# Interface substitutions in an antibody Fv designed against a HicA family toxin

The starting design is an antibody Fv modelled against a helix and neighbouring loops of a HicA family toxin from a type II toxin-antitoxin system.

Target: MPKLGPISLRVFIARMKKFGFAGPHQEGKHPYMVKETVTLTVPNPHDGEISQDLLIRLLRQAGITRAEWMNWEG

Starting design: VH: QVQLVQSGAEVKKPGSSVKVSCKASGYTFSSNDIHWVRQAPGQGLEWMGEIFPSRGVTDYNQRFKGRVTITADESTSTAYMELSSLRSEDTAVYYCARPLEKSDLSLAIWGQGTLVTVSS VL: DIVMTQTPLSLSVTPGQPASISCRSSQSLEDFFGDNGLHWYLQKPGQSPQLLIYEISNRFSGVPDRFSGSGSGTDFTLKISRVEAEDVGVYYCMQSAGRSITFGQGTKLEIK

Predicted complex (target, then binder):
Amino acid sequence: MPKLGPISLRVFIARMKKFGFAGPHQEGKHPYMVKETVTLTVPNPHDGEISQDLLIRLLRQAGITRAEWMNWEG
Amino acid sequence: QVQLVQSGAEVKKPGSSVKVSCKASGYTFSSNDIHWVRQAPGQGLEWMGEIFPSRGVTDYNQRFKGRVTITADESTSTAYMELSSLRSEDTAVYYCARPLEKSDLSLAIWGQGTLVTVSS
Amino acid sequence: DIVMTQTPLSLSVTPGQPASISCRSSQSLEDFFGDNGLHWYLQKPGQSPQLLIYEISNRFSGVPDRFSGSGSGTDFTLKISRVEAEDVGVYYCMQSAGRSITFGQGTKLEIK
């Protein structure tokens, strides 16, 4: 059973696409991903790794529950 | 149709730098990561890092300790890998590669490779 | 870094016979939410690596169905049901689940 974070930015982006987000896109200095009306700023973590705390915040912003994230495989 | 075409072979002296180019065609350059992987003569494959061109975000193998810089030019659909402070053990074929559109974690399309020889 | 260990490192196979290559990761790929981040490549003599299997078990376009992949966690396997002369080369597993991407050492397949 996987535990919540930490994860690489590469894996985070790949999984966000599986949840239906498009991107990353970049209009300004910060890349973002979008699904319908929801916009998520993509982090640029210092060492390429997204911490558990940051992941929790990103999932909340994206409207993805912990249960949905943890049950990705379906 | 989808292609990654790399710059030609280079011979370098220890302590110098090399910059290898990787020109993409046949797809939207800004939509996929570009990775760099090298292979020393008779050896296996070693991942160096990646860039997602549309956002300039990079991730590097810490083994290189800041010697590698990966960049991209959206206007020419070209990615670059620069390796500094070259040593003889950096002699290798350097590949660029990109993932499948439907599998961001794979490396599906590879350039032809660029031989970099570091010798005194 | 996640260390990928391939066995065997060398394989000599009679045409038409099966072959099996094992890849073991030093940590479960599930721990990184990248449990499908395991892929197989063939590097034929003098060529760039080419993708065979992505995400454990999916054959890349144009790859014959005699190639199959399986596994989970730390243990992964590439199988060739009937080896043909064109299968000669070095096979690599690759994980992209961890912080850094890493490859196995390679398995050289030869025809005897």
């Amino acid at each position: 059973m996987p535990k919540l974070g930490p994860i690489s930015l590469r894996v985070f982006i790949a999984r966000m696409k599986k949840f239906g987000f498009a991107g990353p896109h970049q209009e300004g200095k910060h890349p973002y991903m979008v699904k319908e009306t929801v916009t998520l700023t993509v982090p640029n973590p210092h060492d390429g790794e997204i911490s558990q705390d940051l992941l929790i915040r990103l999932l909340r912003q994206a409207g993805i529950t912990r249960a949905e994230w943890m049950n990705w495989e379906g | 149709q989808v292609q990654l075409v790399q710059s030609g072979a280079e011979v370098k002296k220890p302590g110098s730098s090399v910059k290898v180019s990787c020109k993409a065609s046949g797809y939207t350059f800004s939509s996929n990561d570009i990775h760099w992987v090298r292979q020393a003569p008779g050896q296996g494959l070693e991942w160096m890092g990646e860039i997602f061109p549309s956002r300039g975000v990079t991730d590097y193998n810490q083994r290189f300790k800041g010697r590698v810089t990966i960049t991209a030019d959206e206007s020419t659909s070209t990615a670059y890998m620069e390796l500094s402070s070259l040593r003889s053990e950096d002699t290798a074929v350097y590949y660029c590669a990109r993932p499948l559109e439907k599998s961001d974690l794979s490396l599906a399309i590879w350039g032809q490779g660029t031989l970099v020889t570091v010798s005194s | 870094d996640i260390v990928m260990t391939q066995t065997p490192l060398s394989l000599s196979v009679t045409p038409g016979q099966p072959a099996s290559i094992s890849c073991r990761s030093s940590q479960s790929l599930e721990d990184f939410f990248g449990d499908n981040g395991l892929h197989w490549y063939l590097q034929k003599p003098g060529q760039s690596p080419q993708l065979l299997i992505y995400e454990i078990s999916n054959r890349f376009s144009g790859v014959p169905d005699r190639f199959s992949g399986s596994g989970s966690g730390t243990d992964f396997t590439l199988k060739i049901s009937r080896v043909e002369a064109e299968d000669v080369g070095v096979y690599y597993c690759m994980q992209s689940a961890g912080r850094s991407i890493t490859f196995g050492q390679g398995t050289k397949l030869e025809i005897k």

All structures and binding effects are computed, and none has been tested experimentally. Numbering is sequential along each chain. Binder residues are marked VH or VL, and unmarked residues belong to the target.

The Fv surrounds Arg10, which forms a salt bridge with VH Glu50, another with VH Asp59, and hydrogen bonds to the backbones of VL Ser96, VL Gly98 and VL Arg99. VH Leu105 and VL Ile101 also lie against it. Further out, VH Asp104 pairs with Lys17, and VL Phe33 covers a patch including Trp69 and Met70. Each round modifies the template, the best design so far.

## Round 1

With VH aspartate 33 to phenylalanine, VH valine 57 to isoleucine and VL glycine 34 to glutamate applied, binding is predicted to be enhanced. VH Phe33 rests against Leu9 and Arg10, where aspartate has no stable contact. VH Ile57 reaches Leu9 and Pro45 in addition to Asn44, and VL Glu34 pairs with Lys18.

The pose shifts, engaging Pro24, Gln26 and Pro31 while giving up the VH Asp59 salt bridge. Nonpolar burial and charge pairing may both contribute. This design becomes the template.

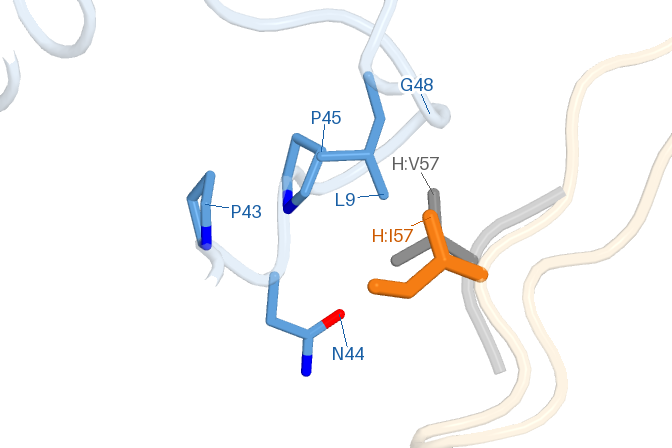
VH valine 57 (gray, superposed on the new pose) to isoleucine (orange), with target Leu9, Asn44 and Pro45 (blue). Throughout, dashed lines are the polar contacts of just the one model drawn; only those that persist from model to model count as bonds in the text.

## Round 2

The predicted consequence of VH lysine replacing arginine 55, together with VH leucine 100 to threonine, VL phenylalanine 32 to tyrosine and VL serine 100 to threonine, is strengthened binding. VH Lys55 keeps arginine's hydrogen bond to His30 but loses its contacts with Val42 and Asn44. The other positions have little or no contact before or after, so the contacts do not explain the gain. All four substitutions are carried forward.

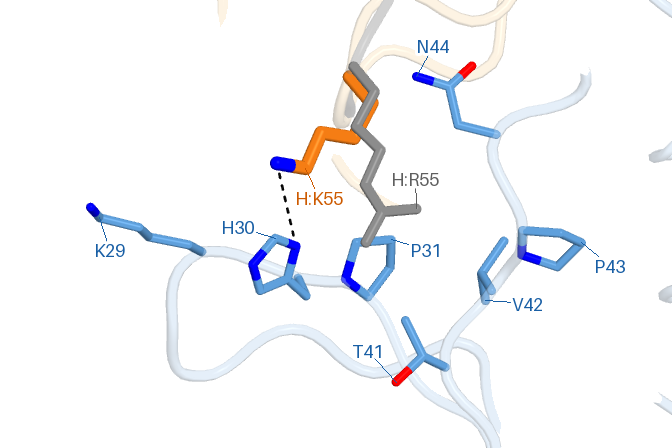
VH arginine 55 to lysine, with His30, Val42 and Asn44.

## Round 3

Combining VH phenylalanine 33 to asparagine with VH aspartate 104 to glutamate strongly disfavors predicted binding. No reliable pose emerges. Asparagine removes the ring covering Leu9, Arg10 and Ile13, while glutamate lengthens the acid paired with Lys17. Either could be responsible, and neither is kept.

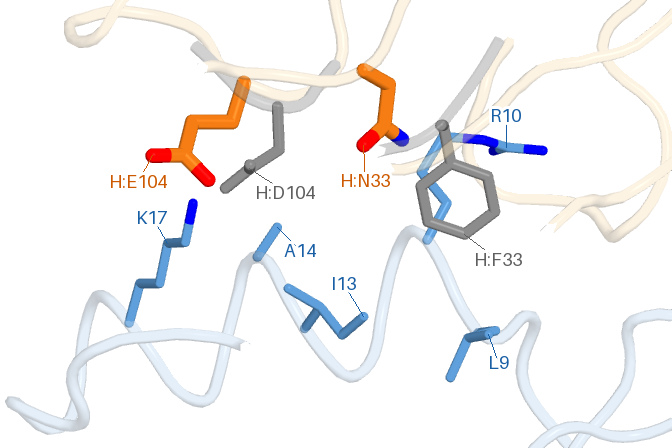
VH aspartate 104 to glutamate and VH phenylalanine 33 to asparagine, with Leu9, Arg10 and Lys17.

## Round 4

Following VH phenylalanine 33 to aspartate and VH lysine 55 to arginine, the modelled complex shows greatly impaired binding, and its geometry is uncertain. Both substitutions restore starting residues. Arginine conserves the charge beside His30, so losing the ring over Leu9 seems the likelier cause. The template stands.

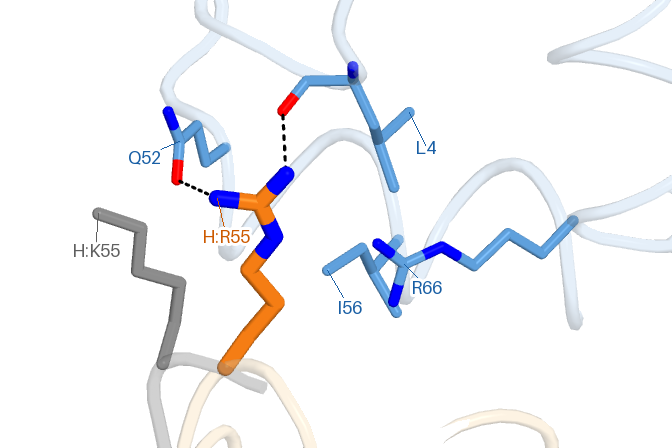
VH lysine 55 to arginine, superposed on the new pose, with Gln52, Ile56 and Arg66.

## Round 5

With VH isoleucine 57 to valine, VL glutamate 30 to aspartate and VL glutamate 34 to glycine applied, binding is expected to be reduced. Valine retains the partners of VH Ile57, and VL Glu30 is peripheral. Glycine, however, removes the salt bridges from VL Glu34 to Arg15 and Lys18, suggesting that this basic stretch of helix prefers an acidic partner. The template is unchanged.

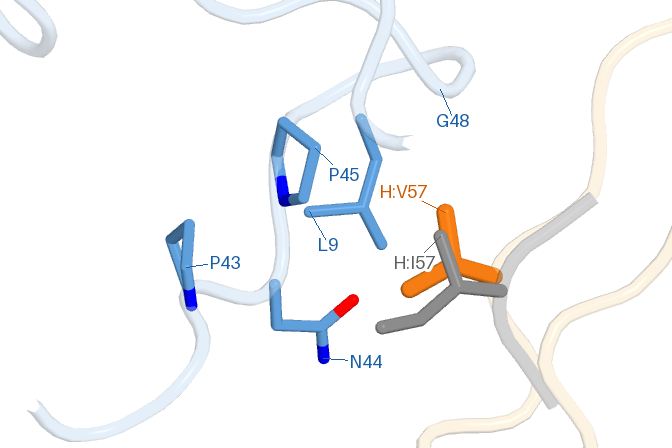
VH isoleucine 57 to valine, with Leu9, Asn44 and Pro45.

## Round 6

The computed consequence of VH phenylalanine 33 to aspartate and VL glutamate 34 to glycine is severely weakened binding. Neither new residue holds a contact, and the Fv shifts, drawing VH Phe52 off Pro24 and Pro31 and VH Ile57 off Leu9. The loss exceeds that of round 5, which shares the glycine, hinting that VH Phe33 helps seat the Fv. The variant is dropped.

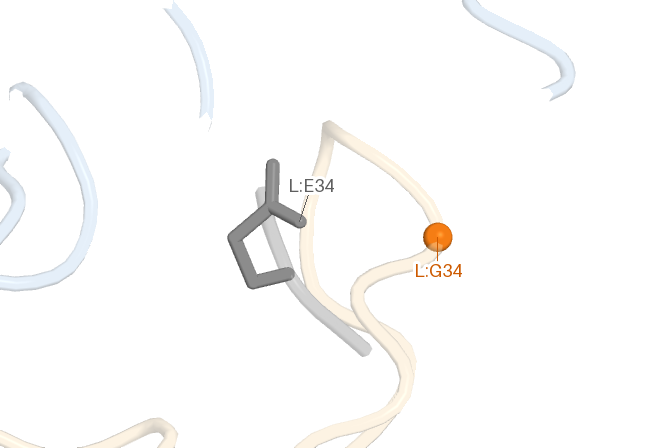
VL glutamate 34 to glycine, superposed on the new pose, with no target residue near enough to draw.

## Round 7

Introducing VH isoleucine 57 to phenylalanine, VL aspartate 31 to valine and VL serine 96 to tyrosine strongly disfavors modelled binding. The backbone hydrogen bond from VL Ser96 to Arg10 disappears, perhaps because tyrosine is too bulky for the site. VH Phe57 trades Asn44 for Gly48, while VL position 31 still only grazes Pro2. Nothing is carried forward.

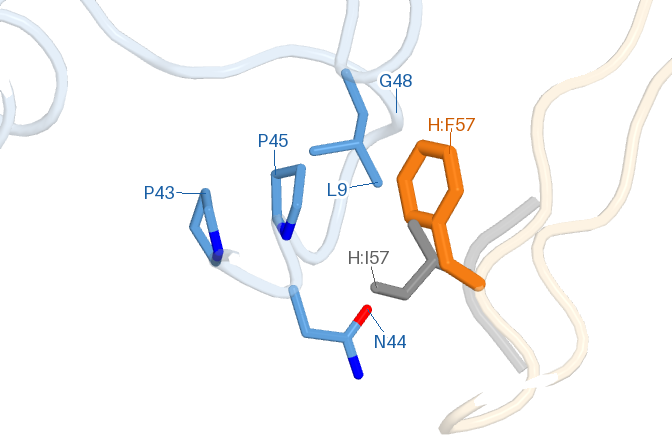
VH isoleucine 57 to phenylalanine, with Leu9, Pro45 and Gly48.

## Round 8

Following VH phenylalanine 33 to glutamate, VH serine 54 to valine and VL isoleucine 101 to tyrosine, predicted binding is sharply impaired. The Fv cannot be placed reliably, so any explanation rests on the template, which is retained. Glutamate puts charge beside Leu9, valine lacks the hydroxyl that bonds to Gln26, and tyrosine may crowd Arg10.

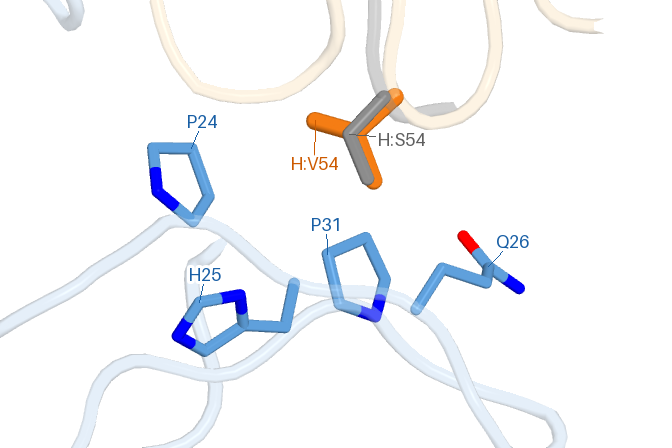
VH serine 54 to valine, superposed on the new pose, with Pro24, Gln26 and Pro31.

## Round 9

With VL phenylalanine 33 to methionine, VL glutamate 34 to aspartate and VL serine 96 to lysine applied, computed binding is greatly reduced, and the pose is unresolved. Lysine could repel Arg10, the shorter acid may reach Arg15 and Lys18 less well, and methionine changes the surface offered to Trp69 and Met70. These possibilities cannot be separated. The template remains.

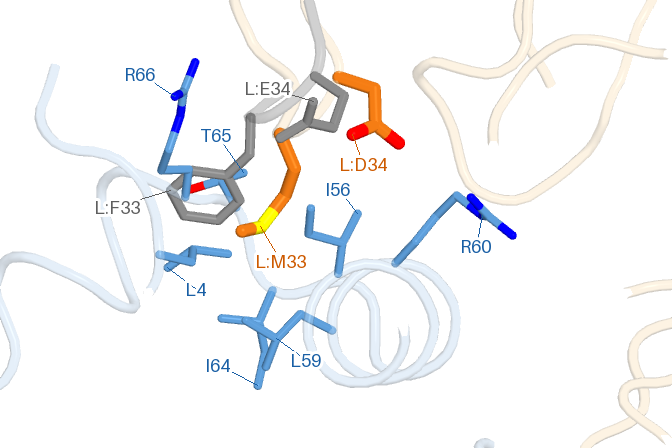
VL phenylalanine 33 to methionine and VL glutamate 34 to aspartate, superposed on the new pose, with Ile56, Arg60 and Arg66.

## Round 10

The expected consequence of VH glutamate 50 to tyrosine, VL phenylalanine 33 to asparagine and VL serine 96 to tyrosine is much weaker binding, with no dependable pose. The substitutions remove the acid paired with Arg10, add rings around its site and offer a polar amide to the Trp69 patch. Each is plausibly costly, and none is adopted.

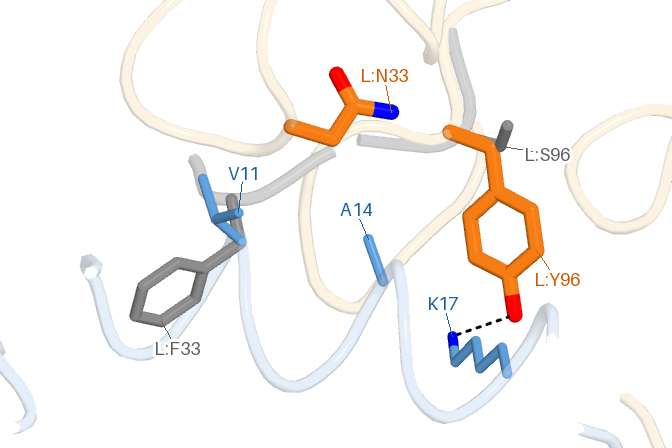
VL phenylalanine 33 to asparagine and VL serine 96 to tyrosine, superposed on the new pose, with Val11, Ala14 and Lys17.

## Round 11

Together, VH serine 31 to tryptophan, VH phenylalanine 52 to valine, VH leucine 105 to glutamate and VL serine 96 to valine heavily disfavor predicted binding. The arrangement is too uncertain to interpret. In the template, which stays, VH Phe52 spans Leu9, Pro24 and Pro31, and VH Leu105 lies against Arg10 and Ala14. Shrinking one and charging the other probably sacrifices nonpolar contact, while the other substitutions add bulk near Pro24 and Arg10.

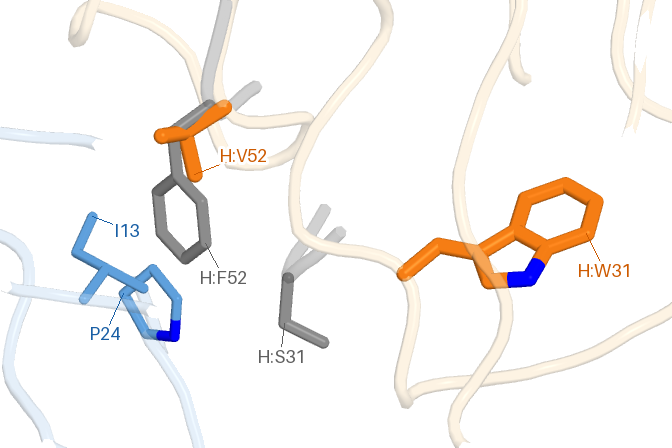
VH serine 31 to tryptophan and VH phenylalanine 52 to valine, superposed on the new pose, with Ile13 and Pro24.

## Round 12

Following VH aspartate 104 to threonine and VL arginine 99 to tyrosine, the modelled complex shows severely impaired binding and no well-defined pose. Neutral side chains cannot reproduce the respective salt bridges to Lys17 and Glu49, suggesting that at least one of these pairings matters. The template keeps both charges.

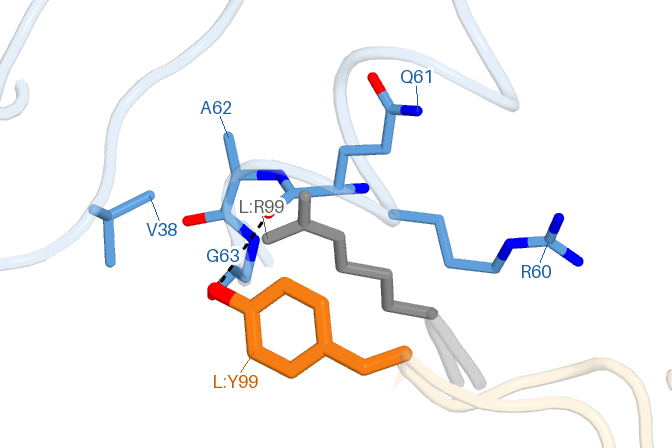
VL arginine 99 to tyrosine, superposed on the new pose, with Val38, Arg60 and Gln61.

## Round 13

With VL phenylalanine 33 to isoleucine and VL asparagine 36 to serine applied, binding is predicted to be enhanced. VL Ile33 preserves the backbone hydrogen bond to Arg15 and the packing against Arg15, Trp69 and Met70, but releases Pro2 and Ile7. VL position 36 remains marginal to Lys18. An aromatic ring thus appears unnecessary here, although the contacts leave the gain unexplained. This design becomes the template.

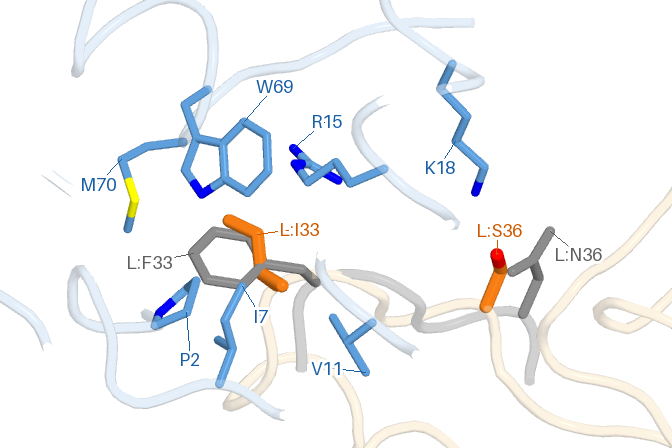
VL phenylalanine 33 to isoleucine and VL asparagine 36 to serine, with Arg15, Lys18, Trp69 and Met70.

## Round 14

The predicted consequence of VH phenylalanine 33 to glutamate, VH lysine 55 to glutamine, VH aspartate 59 to histidine and VL serine 96 to aspartate is greatly weakened binding. No trustworthy pose results. VH Asp59 hardly meets the target in the template, so the changes facing Leu9, His30 and Arg10 are likelier causes. All are discarded.

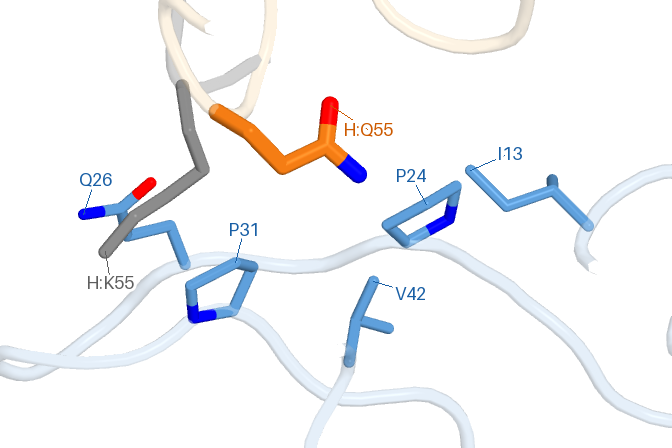
VH lysine 55 to glutamine, superposed on the new pose, with Gln26, Pro31 and Val42.

## Round 15

Combining VH phenylalanine 33 to aspartate, VH serine 54 to threonine and VH aspartate 59 to asparagine strongly disfavors computed binding. VH Asp33 loses Leu9 and only brushes Arg10, while VH Asn59 stays peripheral. VH Thr54 touches Gln26 without serine's hydrogen bond, and both VH Ser31 and VH Phe52 leave Pro24. The disturbance apparently spreads beyond the substituted sites. The template is retained.

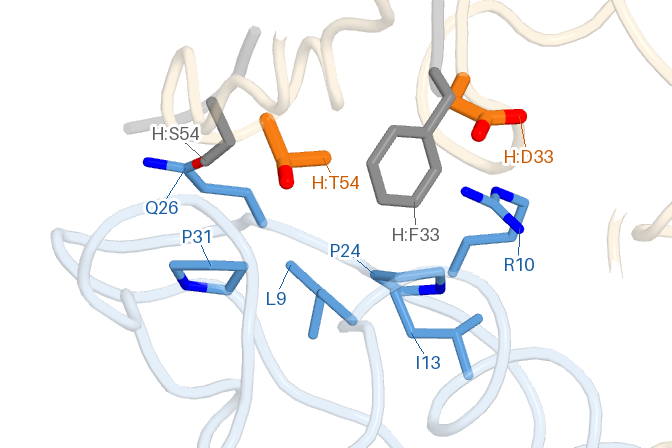
VH serine 54 to threonine and VH phenylalanine 33 to aspartate, with Leu9, Arg10, Gln26 and Pro31.

## Round 16

Following VH isoleucine 57 to valine, VL glutamate 30 to aspartate, VL aspartate 31 to proline and VL tyrosine 32 to phenylalanine, the modelled complex shows impaired binding. Valine again keeps isoleucine's partners. Although VL Pro31 has no stable contact, VL Asp30 now pairs with Arg15 and VL Phe32 reaches Phe19 and Trp69. Losses elsewhere, including the VH Ser31 hydrogen bond to Pro24 and VH Phe52 packing against Ile13, may outweigh these gains. The variant is not kept.

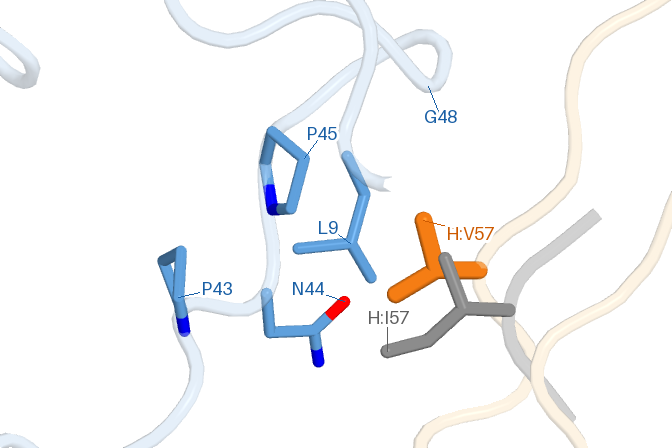
VH isoleucine 57 to valine, beside Leu9, Asn44 and Pro45.

## Round 17

With VH serine 30 to isoleucine, VH serine 54 to glutamate, VH threonine 58 to isoleucine and VL isoleucine 101 to leucine applied, predicted binding is greatly reduced. VH positions 30 and 58 lie at the margin. More probably, the cost arises because VH Glu54 loses the Gln26 hydrogen bond, VL Leu101 scarcely reaches Arg10, and neighbouring contacts with Pro24 and Leu9 lapse. The template stands.

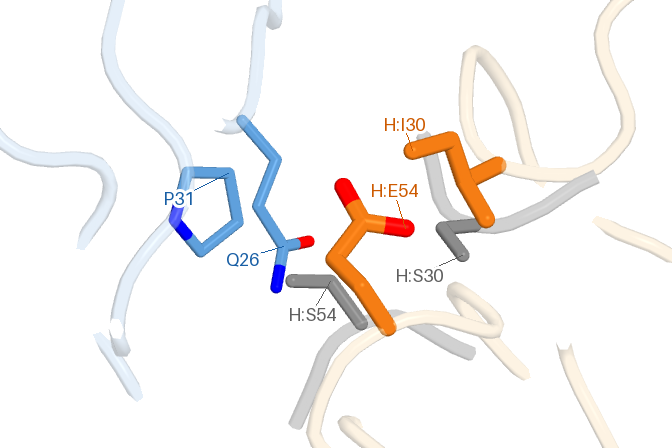
VH serine 54 to glutamate and VH serine 30 to isoleucine, with Gln26 and Pro31.

## Round 18

The computed consequence of VH serine 30 to arginine, VH phenylalanine 52 to tyrosine and VH aspartate 59 to leucine is much weaker binding. The Fv adopts a different pose, with VH Tyr52 on Leu54, VH Leu59 on Gln61 and VH Arg30 unengaged. The nonpolar patch of Leu9, Ile13, Pro24 and Pro31 may accommodate the added hydroxyl poorly, though that change is not isolated. The template is unchanged.

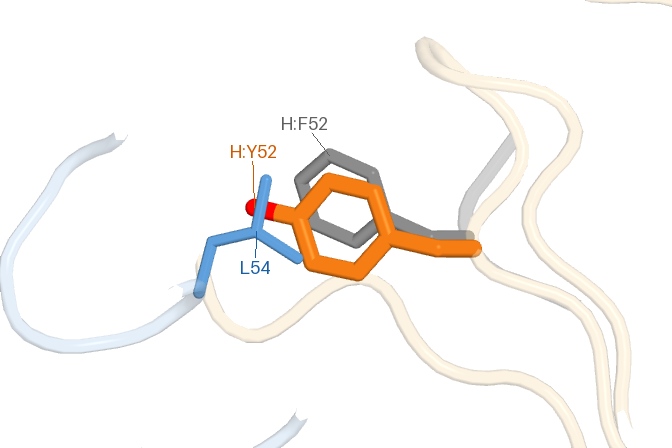
VH phenylalanine 52 to tyrosine, superposed on the new pose, with Leu54.

## The resulting design and the target's preferences

The best design is that of round 13, which also carries the substitutions of rounds 1 and 2. Its pose is confidently modelled, and its predicted binding is far better than that of the starting design.

Final design: VH: QVQLVQSGAEVKKPGSSVKVSCKASGYTFSSNFIHWVRQAPGQGLEWMGEIFPSKGITDYNQRFKGRVTITADESTSTAYMELSSLRSEDTAVYYCARPTEKSDLSLAIWGQGTLVTVSS VL: DIVMTQTPLSLSVTPGQPASISCRSSQSLEDYIEDSGLHWYLQKPGQSPQLLIYEISNRFSGVPDRFSGSGSGTDFTLKISRVEAEDVGVYYCMQSAGRTITFGQGTKLEIK

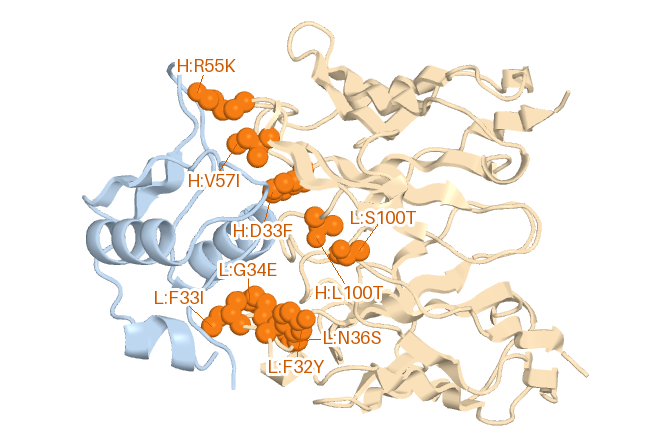
The final complex, with the target pale blue, the binder pale orange and side chains that differ from the start as orange spheres.

Because substitutions always come in groups, individual preferences are inferences. The predictions favor enclosing Arg10 with an acid at VH 50, aliphatic side chains at VH 105 and VL 101, and backbone hydrogen bonds from VL Ser96, VL Gly98 and VL Arg99. Beside this site, they favor phenylalanines at VH 33 and VH 52 and isoleucine at VH 57 over the nonpolar surface around Leu9. Small serines at VH 31 and VH 54 bond to Pro24 and Gln26, and VH Lys55 bonds to His30.

Around this core, the predictions favor complementary charges: VL Glu34 for Arg15 and Lys18, VH Asp104 for Lys17, and VL Arg99 for Glu49. Isoleucine at VL 33 suffices to cover Trp69 and Met70.

The changes to avoid are polar or acidic residues at VH 33, larger side chains at VL 96 or VH 54, and replacement of VH Phe52. Every such variant of a template is predicted to bind far more weakly.